# Designing a minibinder against ATP synthase subunit delta

Target, bacterial ATP synthase subunit delta (possibly one domain of it): MKWMPRYTRHQSLTSWHAFKGAFMSENAKTARAYARACFEVTQSTVERAKWSEMLAFLAAVSVDADMVRLMSSPSVNRDRLAEVMLKVSAGRLTVQGENLVRLLAENARIHVLPLIAQEFETLCRDADGRMNVRVVSAMALKEQEKIQLASALGKRLGKIITLDNEVDASLIGGAIVYAGDLVIDGSIQGRLQGLANAVIR

Starting binder, an 87-residue minibinder: MTDEERARELAREFRELKALIERWLAEEPDPDDERLLRLVAKGERDVERRLAEGTLTEDVLDDAEERLMALQELAEIYRFARERRRR

The two are predicted to dock like this:
């Protein structure tokens, strides 16, 4: 039998709303707290991406039918459950991620991981708001130049950059970057490197 | 319990967690503990500001409690990291 929340399987359609309401009011508060803490510890988009990957993997493990069966078994204690999760996750977690697993197991909160991951992604989306950046240049930017410019803008603005390159041959040389209210006038090649440096500053 | 009494209790709990982390740092400086201390201190200040301004609501207090719970769990995570390094 698959692990189920407190609500029975025969109530799956209409009880989803009742299950969601009761489960969401208690576990959602807990999940938001854990996700918020994980998010506030991160200091860069690289750290956030790493935590996003770890939480997504742990959430997938926590809903696996074999794992759910283990969580429901009276013969499996919390230390054993932590060991199983850590073994399955070998090579995918930082030390902090491993300790999160131990704490969730100790507090009987492994089942909250899907909500934790979901809330963490919400926090990431809010902080990493996408920004479409229009670049008008005399010649089409090479793919490497687009990557470099998007990376520099992403670091400067704390956002995920999608570049839309437009060619305007009337420019004598260089490129103009429109990122919301920010306007940066630079060169195509050497100036794109200088432009990236100016954005970082 | 009134909103003001709840806020004072939360502020006390933030201060207790802050004192614990300050003792850790007095024994061994650690950048993770320093960052955790800043997060806890901010939580305390936010609750105390709302209490002083008279802008407490149930939502504000629920949020502060969730933050406190998460920071207590993060302190446990960092404690495990310290203990594993010493073994």
């Amino acid at each position: 039998m698959k692990w189920m929340p407190r609500y029975t399987r025969h109530q799956s359609l209409t009880s989803w709303h009742a299950f969601k309401g009761a489960f969401m009011s208690e576990n959602a508060k807990t999940a938001r707290a854990y996700a918020r803490a994980c998010f506030e510890v991160t200091q860069s988009t690289v750290e956030r991406a790493k935590w996003s990957e770890m939480l997504a993997f742990l959430a997938a493990v926590s809903v696996d039918a074999d794992m759910v069966r283990l969580m429901s078994s009276p013969s499996v204690n919390r230390d054993r459950l932590a060991e199983v999760m850590l073994k399955v996750s070998a090579g995918r977690l930082t030390v902090q991620g491993e300790n999160l697993v131990r704490l969730l197991a100790e507090n009987a909160r492994i089942h909250v991981l899907p909500l934790i991951a979901q809330e963490f992604e919400t926090l990431c989306r809010d902080a990493d708001g996408r920004m479409n950046v229009r670049v008008v240049s005399a010649m089409a930017l090479k793919e490497q130049e687009k990557i470099q410019l998007a990376s520099a803008l992403g670091k400067r603005l704390g956002k995920i950059i999608t570049l839309d390159n437009e060619v305007d041959a009337s420019l004598i040389g260089g490129a103009i970057v429109y990122a919301g209210d920010l306007v940066i006038d630079g060169s195509i090649q050497g100036r794109l490197q200088g432009l990236a440096n100016a954005v970082i500053r | 319990m009134t909103d003001e009494e709840r806020a004072r209790e939360l502020a006390r709990e933030f201060r207790e967690l802050k004192a614990l982390i300050e003792r850790w740092l007095a024994e061994e400086p650690d950048p993770d503990d320093e960052r955790l201390l800043r997060l806890v201190a901010k939580g305390e200040r936010d609750v105390e500001r709302r209490l002083a301004e008279g802008t407490l609501t149930e939502d504000v207090l629920d949020d502060a409690e969730e933050r406190l719970m998460a920071l207590q769990e993060l302190a446990e995570i960092y404690r495990f990291a310290r203990e594993r390094r010493r073994r």

Every structure and binding outcome below came from a computer model, not from an experiment. Whether any of these designs really binds is unknown.

The delta subunit helps join the two halves of ATP synthase. The site has three parts: a helix running from Lys29 to Val41, a second helical stretch from Val95 to Glu106, and the chain's first few residues, including Lys2 and Trp3. Trp51 lies nearby. The surface is rich in positive charge (Lys29, Arg32, Arg36, Arg102), broken up by small alanines (Ala33, Ala37) and greasy patches (Val41, Leu100, Leu103).

The starting binder met this site mostly with its third helix. Its Asp63 and Glu66 formed salt bridges with target Arg36 and Arg32, and Glu73 paired with Arg109. Further along, Phe80 lay against Asn99, Arg102 and Leu103. In each round, mutations were made to the current lead, the best design so far.

## Alanine 70 to leucine

Were the binder to take on alanine 70 to leucine, the predicted result would be a large loss of binding, so the starting design stayed in the lead. Ala70, on the third helix, had only light contact with the target's Ala33 and Ala37. With leucine there, the model could not settle on a reliable placement. Leucine's extra bulk may have been too much for a spot facing two small alanines.

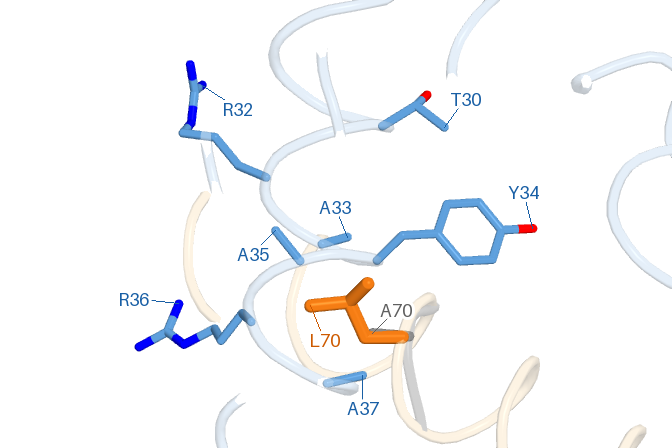
Alanine 70 (gray) to leucine (orange), laid onto the earlier design's pose, with target residues including Ala33, Arg36 and Ala37 in blue. Here and below, any dashes link polar atoms that lie close in one sampled model; the description keeps to bonds found in a majority of the models.

## Aspartate 32 to serine

For aspartate 32 to serine, predicted binding deteriorated relative to the current lead, and the mutation was dropped. Asp32 sits on the binder's second helix, where it just reached the target's Gln96. The serine version gave no dependable pose. Serine is smaller and uncharged, but so slight a contact does not explain the drop.

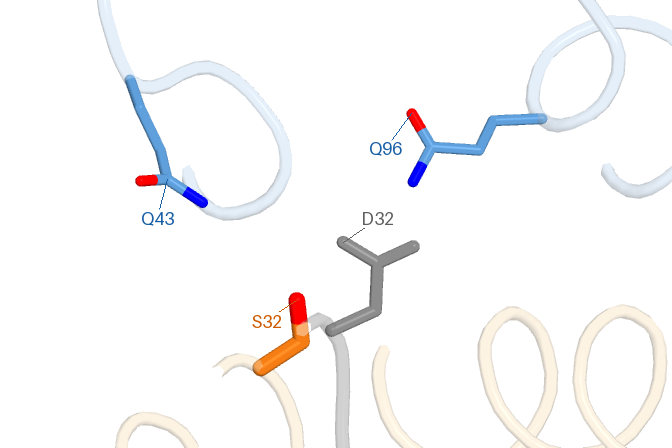
Aspartate 32 to serine, with target residues Gln43 and Gln96.

## Alanine 70 to arginine

Bearing arginine in place of alanine 70, the binder was predicted to bind the target much less strongly, and alanine was kept. This was the same lightly touching position on the third helix, now given a long, charged side chain. Again the model found no placement it trusted. Size is a likely problem, as arginine is far larger than alanine, and its positive charge would also sit poorly near target Arg36.

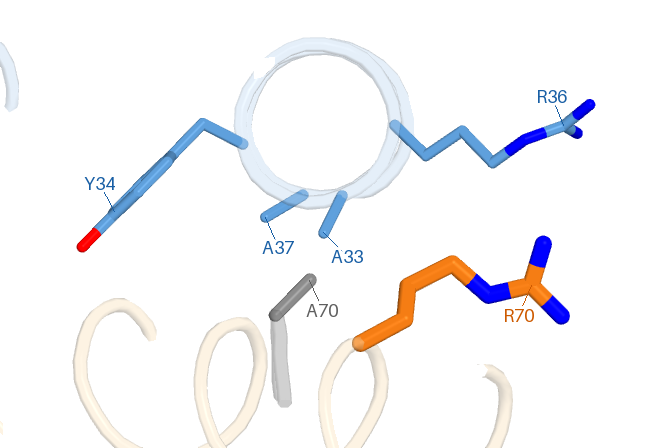
Alanine 70 to arginine, with target residues Ala33, Tyr34, Arg36 and Ala37.

## Glutamate 65 to tyrosine

Were glutamate 65 to become tyrosine, the expected result would be a loss of binding. The current lead was unchanged. Glu65, on the third helix, had no lasting contact with the target at this stage, and the tyrosine version produced no pose worth reading in detail. Tyrosine swaps a negative charge for an aromatic ring, but the contacts offer no explanation for the result.

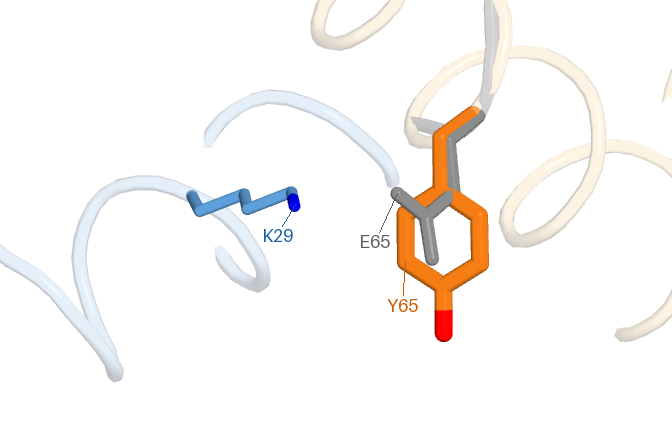
Glutamate 65 to tyrosine, laid onto the earlier design's pose, with target residue Lys29.

## Glutamate 66 to isoleucine, with leucine 71 to glutamine

For glutamate 66 to isoleucine together with leucine 71 to glutamine, predicted binding improved greatly, and the pair became the current lead. Both residues are on the third helix. Glu66 had held a salt bridge with the target's Arg32; Ile66 instead nestled against Lys29 and Arg32. Leu71 had touched nothing steadily, while Gln71 lightly met Glu40. The binder's Asp63 also lost its salt bridge with Arg36.

So the gain came despite two lost charge pairs. One possible reason is that apolar isoleucine can rest against the carbon chains of lysine and arginine. The mutations were made together, so neither can claim the credit.

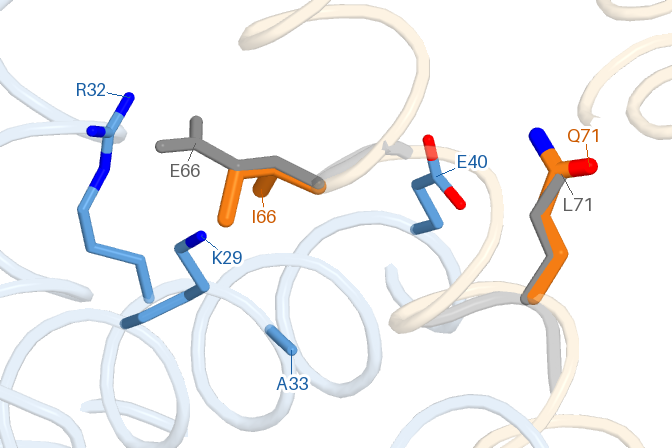
Glutamate 66 to isoleucine and leucine 71 to glutamine, the old binder laid onto the new pose, with target residues Lys29, Arg32, Ala33 and Glu40.

## Isoleucine 77 to methionine

Bearing methionine in place of isoleucine 77, the binder was predicted to bind the target more strongly, and the mutation was carried forward. Ile77, on the third helix, had made only glancing contact with the target's Gln96, Asn99, Leu100 and Leu103. Met77 settled firmly against Gln96 and Leu100, and its backbone hydrogen-bonded to Asn99. The binder moved somewhat, bringing its Tyr78 against Gln96. Methionine's longer, flexible side chain probably suited this mixed surface better.

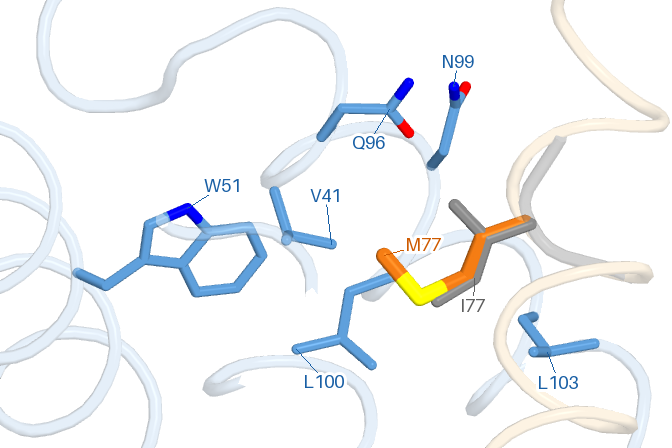
Isoleucine 77 to methionine, the old binder laid onto the new pose, with target residues including Gln96, Asn99 and Leu100.

## Glutamate 65 to aspartate, with arginine 79 to glutamine

Were the binder to take on both glutamate 65 to aspartate and arginine 79 to glutamine, the modelled result would be a large loss of binding. Neither was kept. In the current lead, Glu65 formed a salt bridge with target Lys29, and the shorter Asp65 still did. Arg79, also on the third helix, had paired with the target's Glu106; Gln79 held no steady contact. The binder shifted, and Tyr78 left Gln96. The lost charge pair may have contributed, though this round could not separate the two mutations.

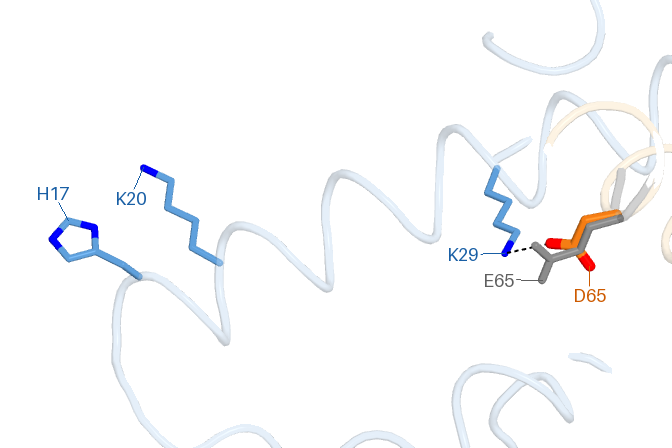
Glutamate 65 to aspartate, with target residues His17, Lys20 and Lys29.

## Leucine 74 to valine

For leucine 74 to valine, predicted binding deteriorated relative to the current lead, so leucine stayed. Leu74 is on the third helix, where it lay against target Ala37. Val74 kept that contact and even added Val41. The contacts therefore do not explain the loss, although valine is smaller and may have filled the space less well.

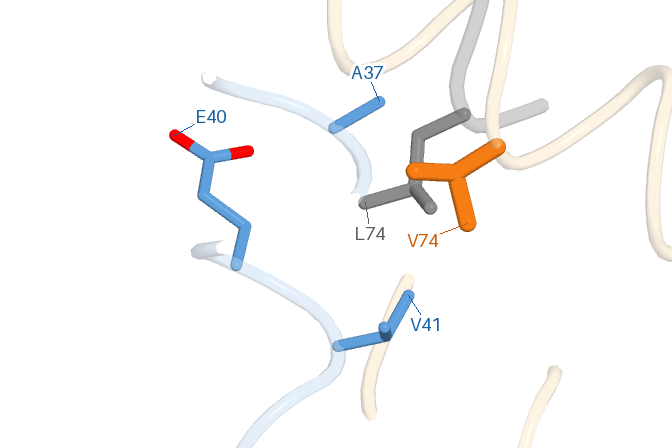
Leucine 74 to valine, with target residues Ala37, Glu40 and Val41.

## Glutamate 73 to alanine

Bearing alanine in place of glutamate 73, the binder was predicted to bind the target more strongly, and this version became the current lead. Glu73, on the third helix, had hydrogen-bonded to the target's Tyr34, rested against it, and formed a salt bridge with Arg109. Ala73 gave up both polar links but stayed against Tyr34 and gained Trp3.

The binder also resettled, with Met69 now against Trp3 and Gln72 hydrogen-bonded to it. A small, uncharged side chain may simply have left more room for the bulky tryptophan.

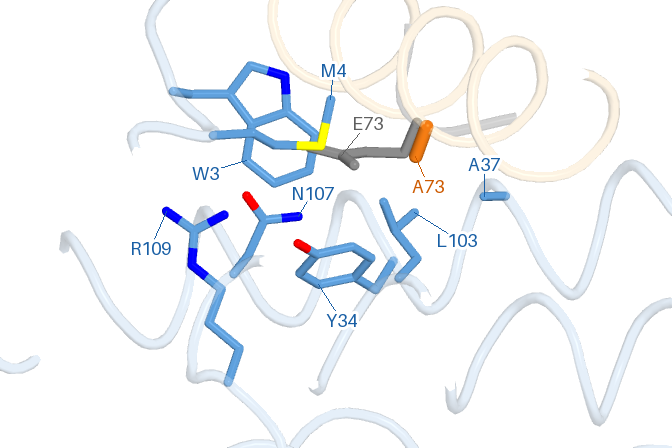
Glutamate 73 to alanine, with target residues including Trp3, Tyr34 and Arg109.

## Methionine 69 to phenylalanine

Were methionine 69 to become phenylalanine, the predicted result would be a loss of binding, and methionine was retained. From the third helix, Met69 had touched the target's Trp3, Lys29 and Ala33. Phe69 kept Ala33 and picked up Tyr34, but lost the other two. Nearby, Gln72 lost its hydrogen bond to Trp3, and Ala73 lost its contact there as well. The rigid ring was perhaps a poorer fit than flexible methionine.

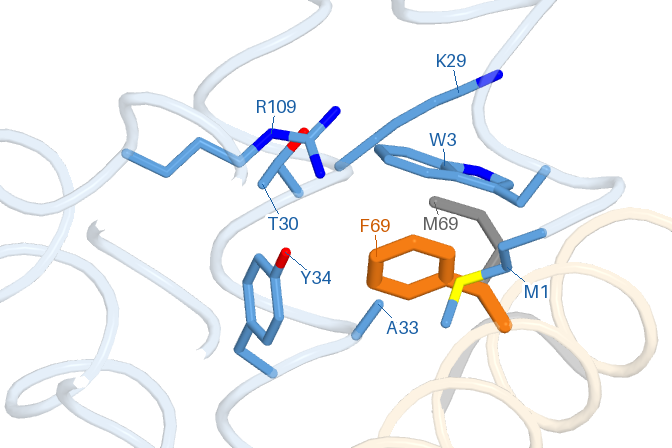
Methionine 69 to phenylalanine, with target residues including Trp3, Lys29, Ala33 and Tyr34.

## Methionine 69 to glutamate, with arginine 79 to glutamate

For methionine 69 to glutamate together with arginine 79 to glutamate, predicted binding deteriorated badly, and the current lead stood. Glu69 kept only a faint touch on the target's Ala33. At 79, the salt bridge with target Glu106 disappeared, as expected when a positive side chain becomes a negative one.

The binder moved, Met77 reached Trp51, and Arg84 lost its hydrogen bond to Asn99. Gln72 and Ala73 again came away from Trp3. How much each mutation cost is unclear.

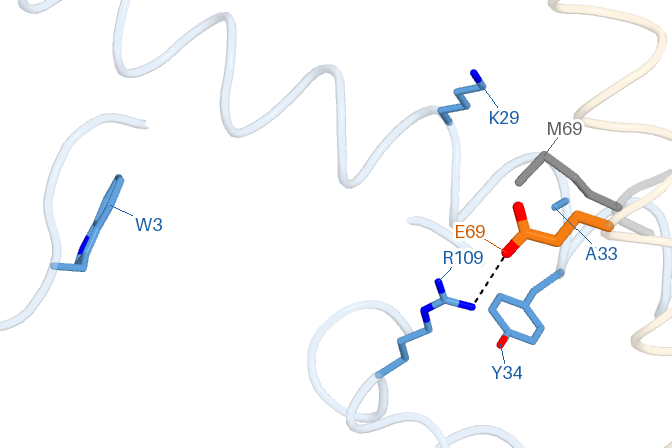
Methionine 69 to glutamate, with target residues including Trp3, Lys29 and Ala33.

## Arginine 67 to phenylalanine

Bearing phenylalanine in place of arginine 67, the binder was predicted to bind the target less strongly, and arginine was kept. Arg67, on the third helix, paired with the target's Glu40 despite sitting near Arg36, which has the same charge. Phe67 only grazed Glu40.

As the binder shifted, Arg35 lost its hydrogen bond to the backbone of Glu40 and its contact with Gln43, and Ala70 left Ala37. Gln71 did gain a hydrogen bond to Glu40, but Arg6 came near the equally positive Lys29. Phenylalanine cannot replace a charge pair, which probably mattered.

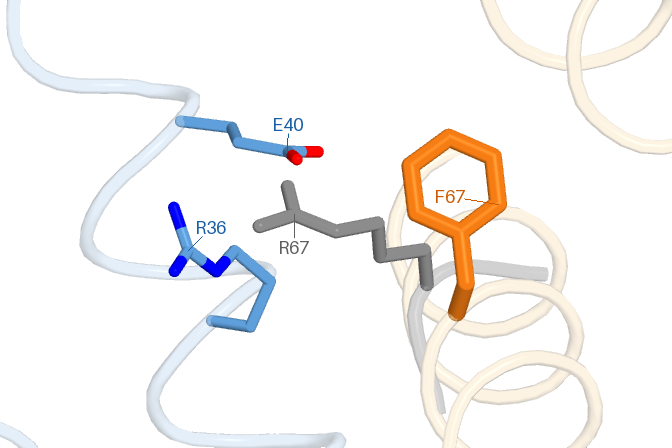
Arginine 67 to phenylalanine, with target residues Arg36 and Glu40.

## Arginine 50 to asparagine, with methionine 69 to glutamine

Were the binder to take on arginine 50 to asparagine and methionine 69 to glutamine, the computed result would be a large loss of binding. Both were dropped. Residue 50, on the second helix, had no steady contact with the target before or after. Gln69 barely met Ala33, where methionine had also held Trp3 and Lys29, and the binder's Gln72 and Ala73 lost Trp3 too. The visible damage was around 69, where polar glutamine may suit the tryptophan less well, but the pair was not separated.

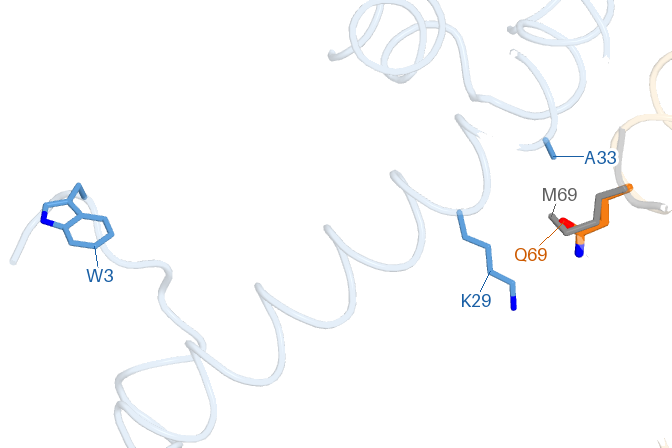
Methionine 69 to glutamine, with target residues Trp3, Lys29 and Ala33.

## Arginine 79 to leucine

For arginine 79 to leucine, predicted binding deteriorated relative to the current lead, and arginine stayed. This round tested position 79 alone. Its salt bridge with target Glu106 was gone, and Leu79 lay against Trp3 instead, while Ala73 lost Trp3. The binder shifted so that Leu17, Leu20 and Gln72 all reached Tyr7. These new contacts apparently did not make up for the lost charge pair.

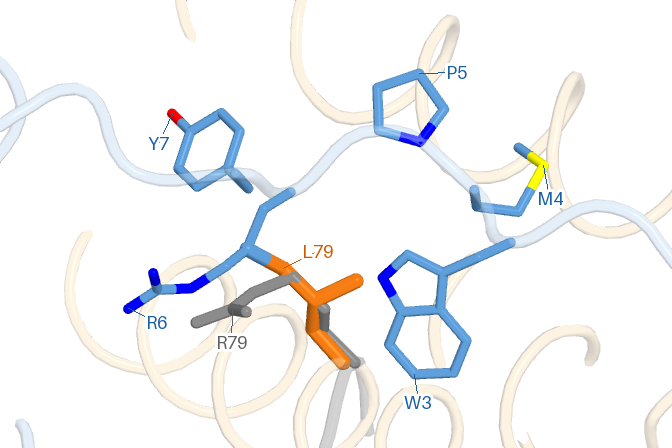
Arginine 79 to leucine, the old binder laid onto the new pose, with target residues including Trp3, Met4 and Tyr7.

## Glutamate 13 to methionine

Bearing methionine in place of glutamate 13, the binder was predicted to bind the target less strongly, and the mutation was not kept. Glu13, on the first helix, formed a salt bridge with the target's Lys2. Met13 held nothing steadily. The binder moved and Leu74 gained contact with Val41, but an uncharged side chain could not replace the pairing with lysine, a likely reason for the loss.

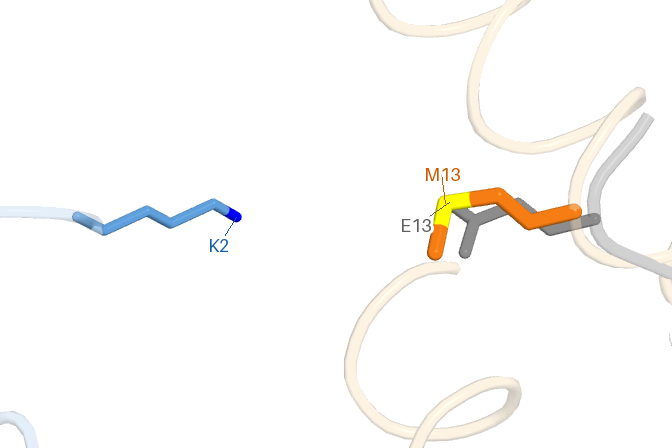
Glutamate 13 to methionine, with target residue Lys2.

## Methionine 69 to phenylalanine, with phenylalanine 80 to tyrosine

Were methionine 69 to become phenylalanine and phenylalanine 80 tyrosine, the predicted result would be a large loss of binding, and neither was adopted. Phe69 again traded Trp3 and Lys29 for Tyr34. Tyr80 kept the target contacts of Phe80 (Asn99, Arg102 and Leu103) and added a hydrogen bond to Glu106. Ile66 moved from Lys29 to Ala33, and Gln72 lost Trp3.

Phenylalanine at 69 had already lowered predicted binding on its own, and this pair fared worse still. The extra hydrogen bond evidently brought no rescue, though the contacts do not show why.

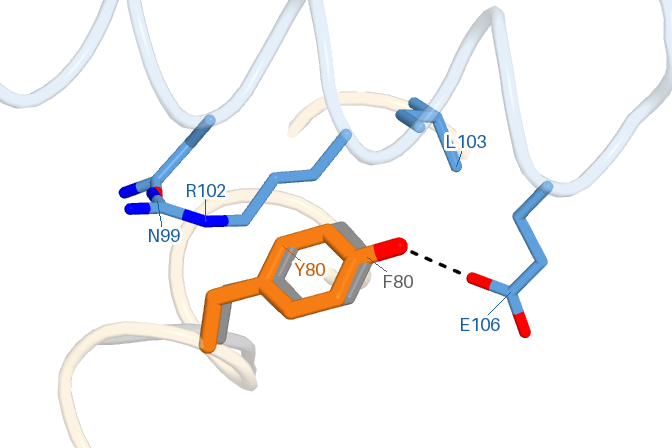
Phenylalanine 80 to tyrosine, with target residues Asn99, Arg102, Leu103 and Glu106.

## The final design

The best design overall was the lead set by glutamate 73 to alanine. It carried four changes from the start: isoleucine 66, glutamine 71, alanine 73 and methionine 77. Its predicted binding was far better than the starting design's, and the model was confident in the interface.

Final binder: MTDEERARELAREFRELKALIERWLAEEPDPDDERLLRLVAKGERDVERRLAEGTLTEDVLDDAEIRLMAQQALAEMYRFARERRRR

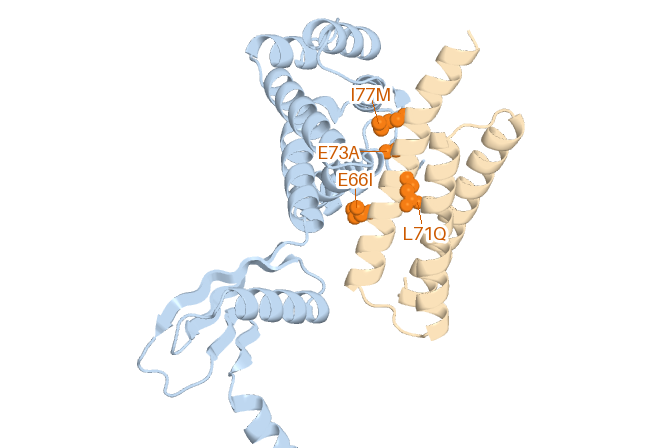
The whole final complex, with the target pale blue, the binder pale orange, and the side chains that differ from the start shown as orange spheres.

## What this target wants from a binder

The predictions favor a third helix that mixes apolar contacts with a few well-placed charges. Near Lys29 and Arg32, they favor isoleucine at 66, though it was tested only alongside glutamine 71. Around Trp3, they favor methionine at 69 and small alanine at 73. Phenylalanine at 69 was worse by itself, while glutamate and glutamine there failed in pairs. Position 70, facing Ala33 and Ala37, should stay small: both leucine and arginine were predicted to be highly damaging. Methionine suits 77, beside Gln96, Asn99 and Leu100, and leucine is preferred to valine at 74.

Charge seems to matter most where it has a partner. The predictions favor arginine at 79 for Glu106, arginine at 67 for Glu40, and glutamate at 13 for Lys2. Yet losing the salt bridges of Glu66 and Glu73 came with better predictions, so a charge pair is not always worth keeping. Glutamate at 65 and aspartate at 32 also look worth leaving alone, for reasons the contacts do not settle. Phenylalanine at 80 remains the safer choice, since tyrosine was tried only beside a harmful mutation.

The main things to avoid are bulk at 70, replacing methionine at 69, and removing the charges that meet Glu106, Glu40 and Lys2.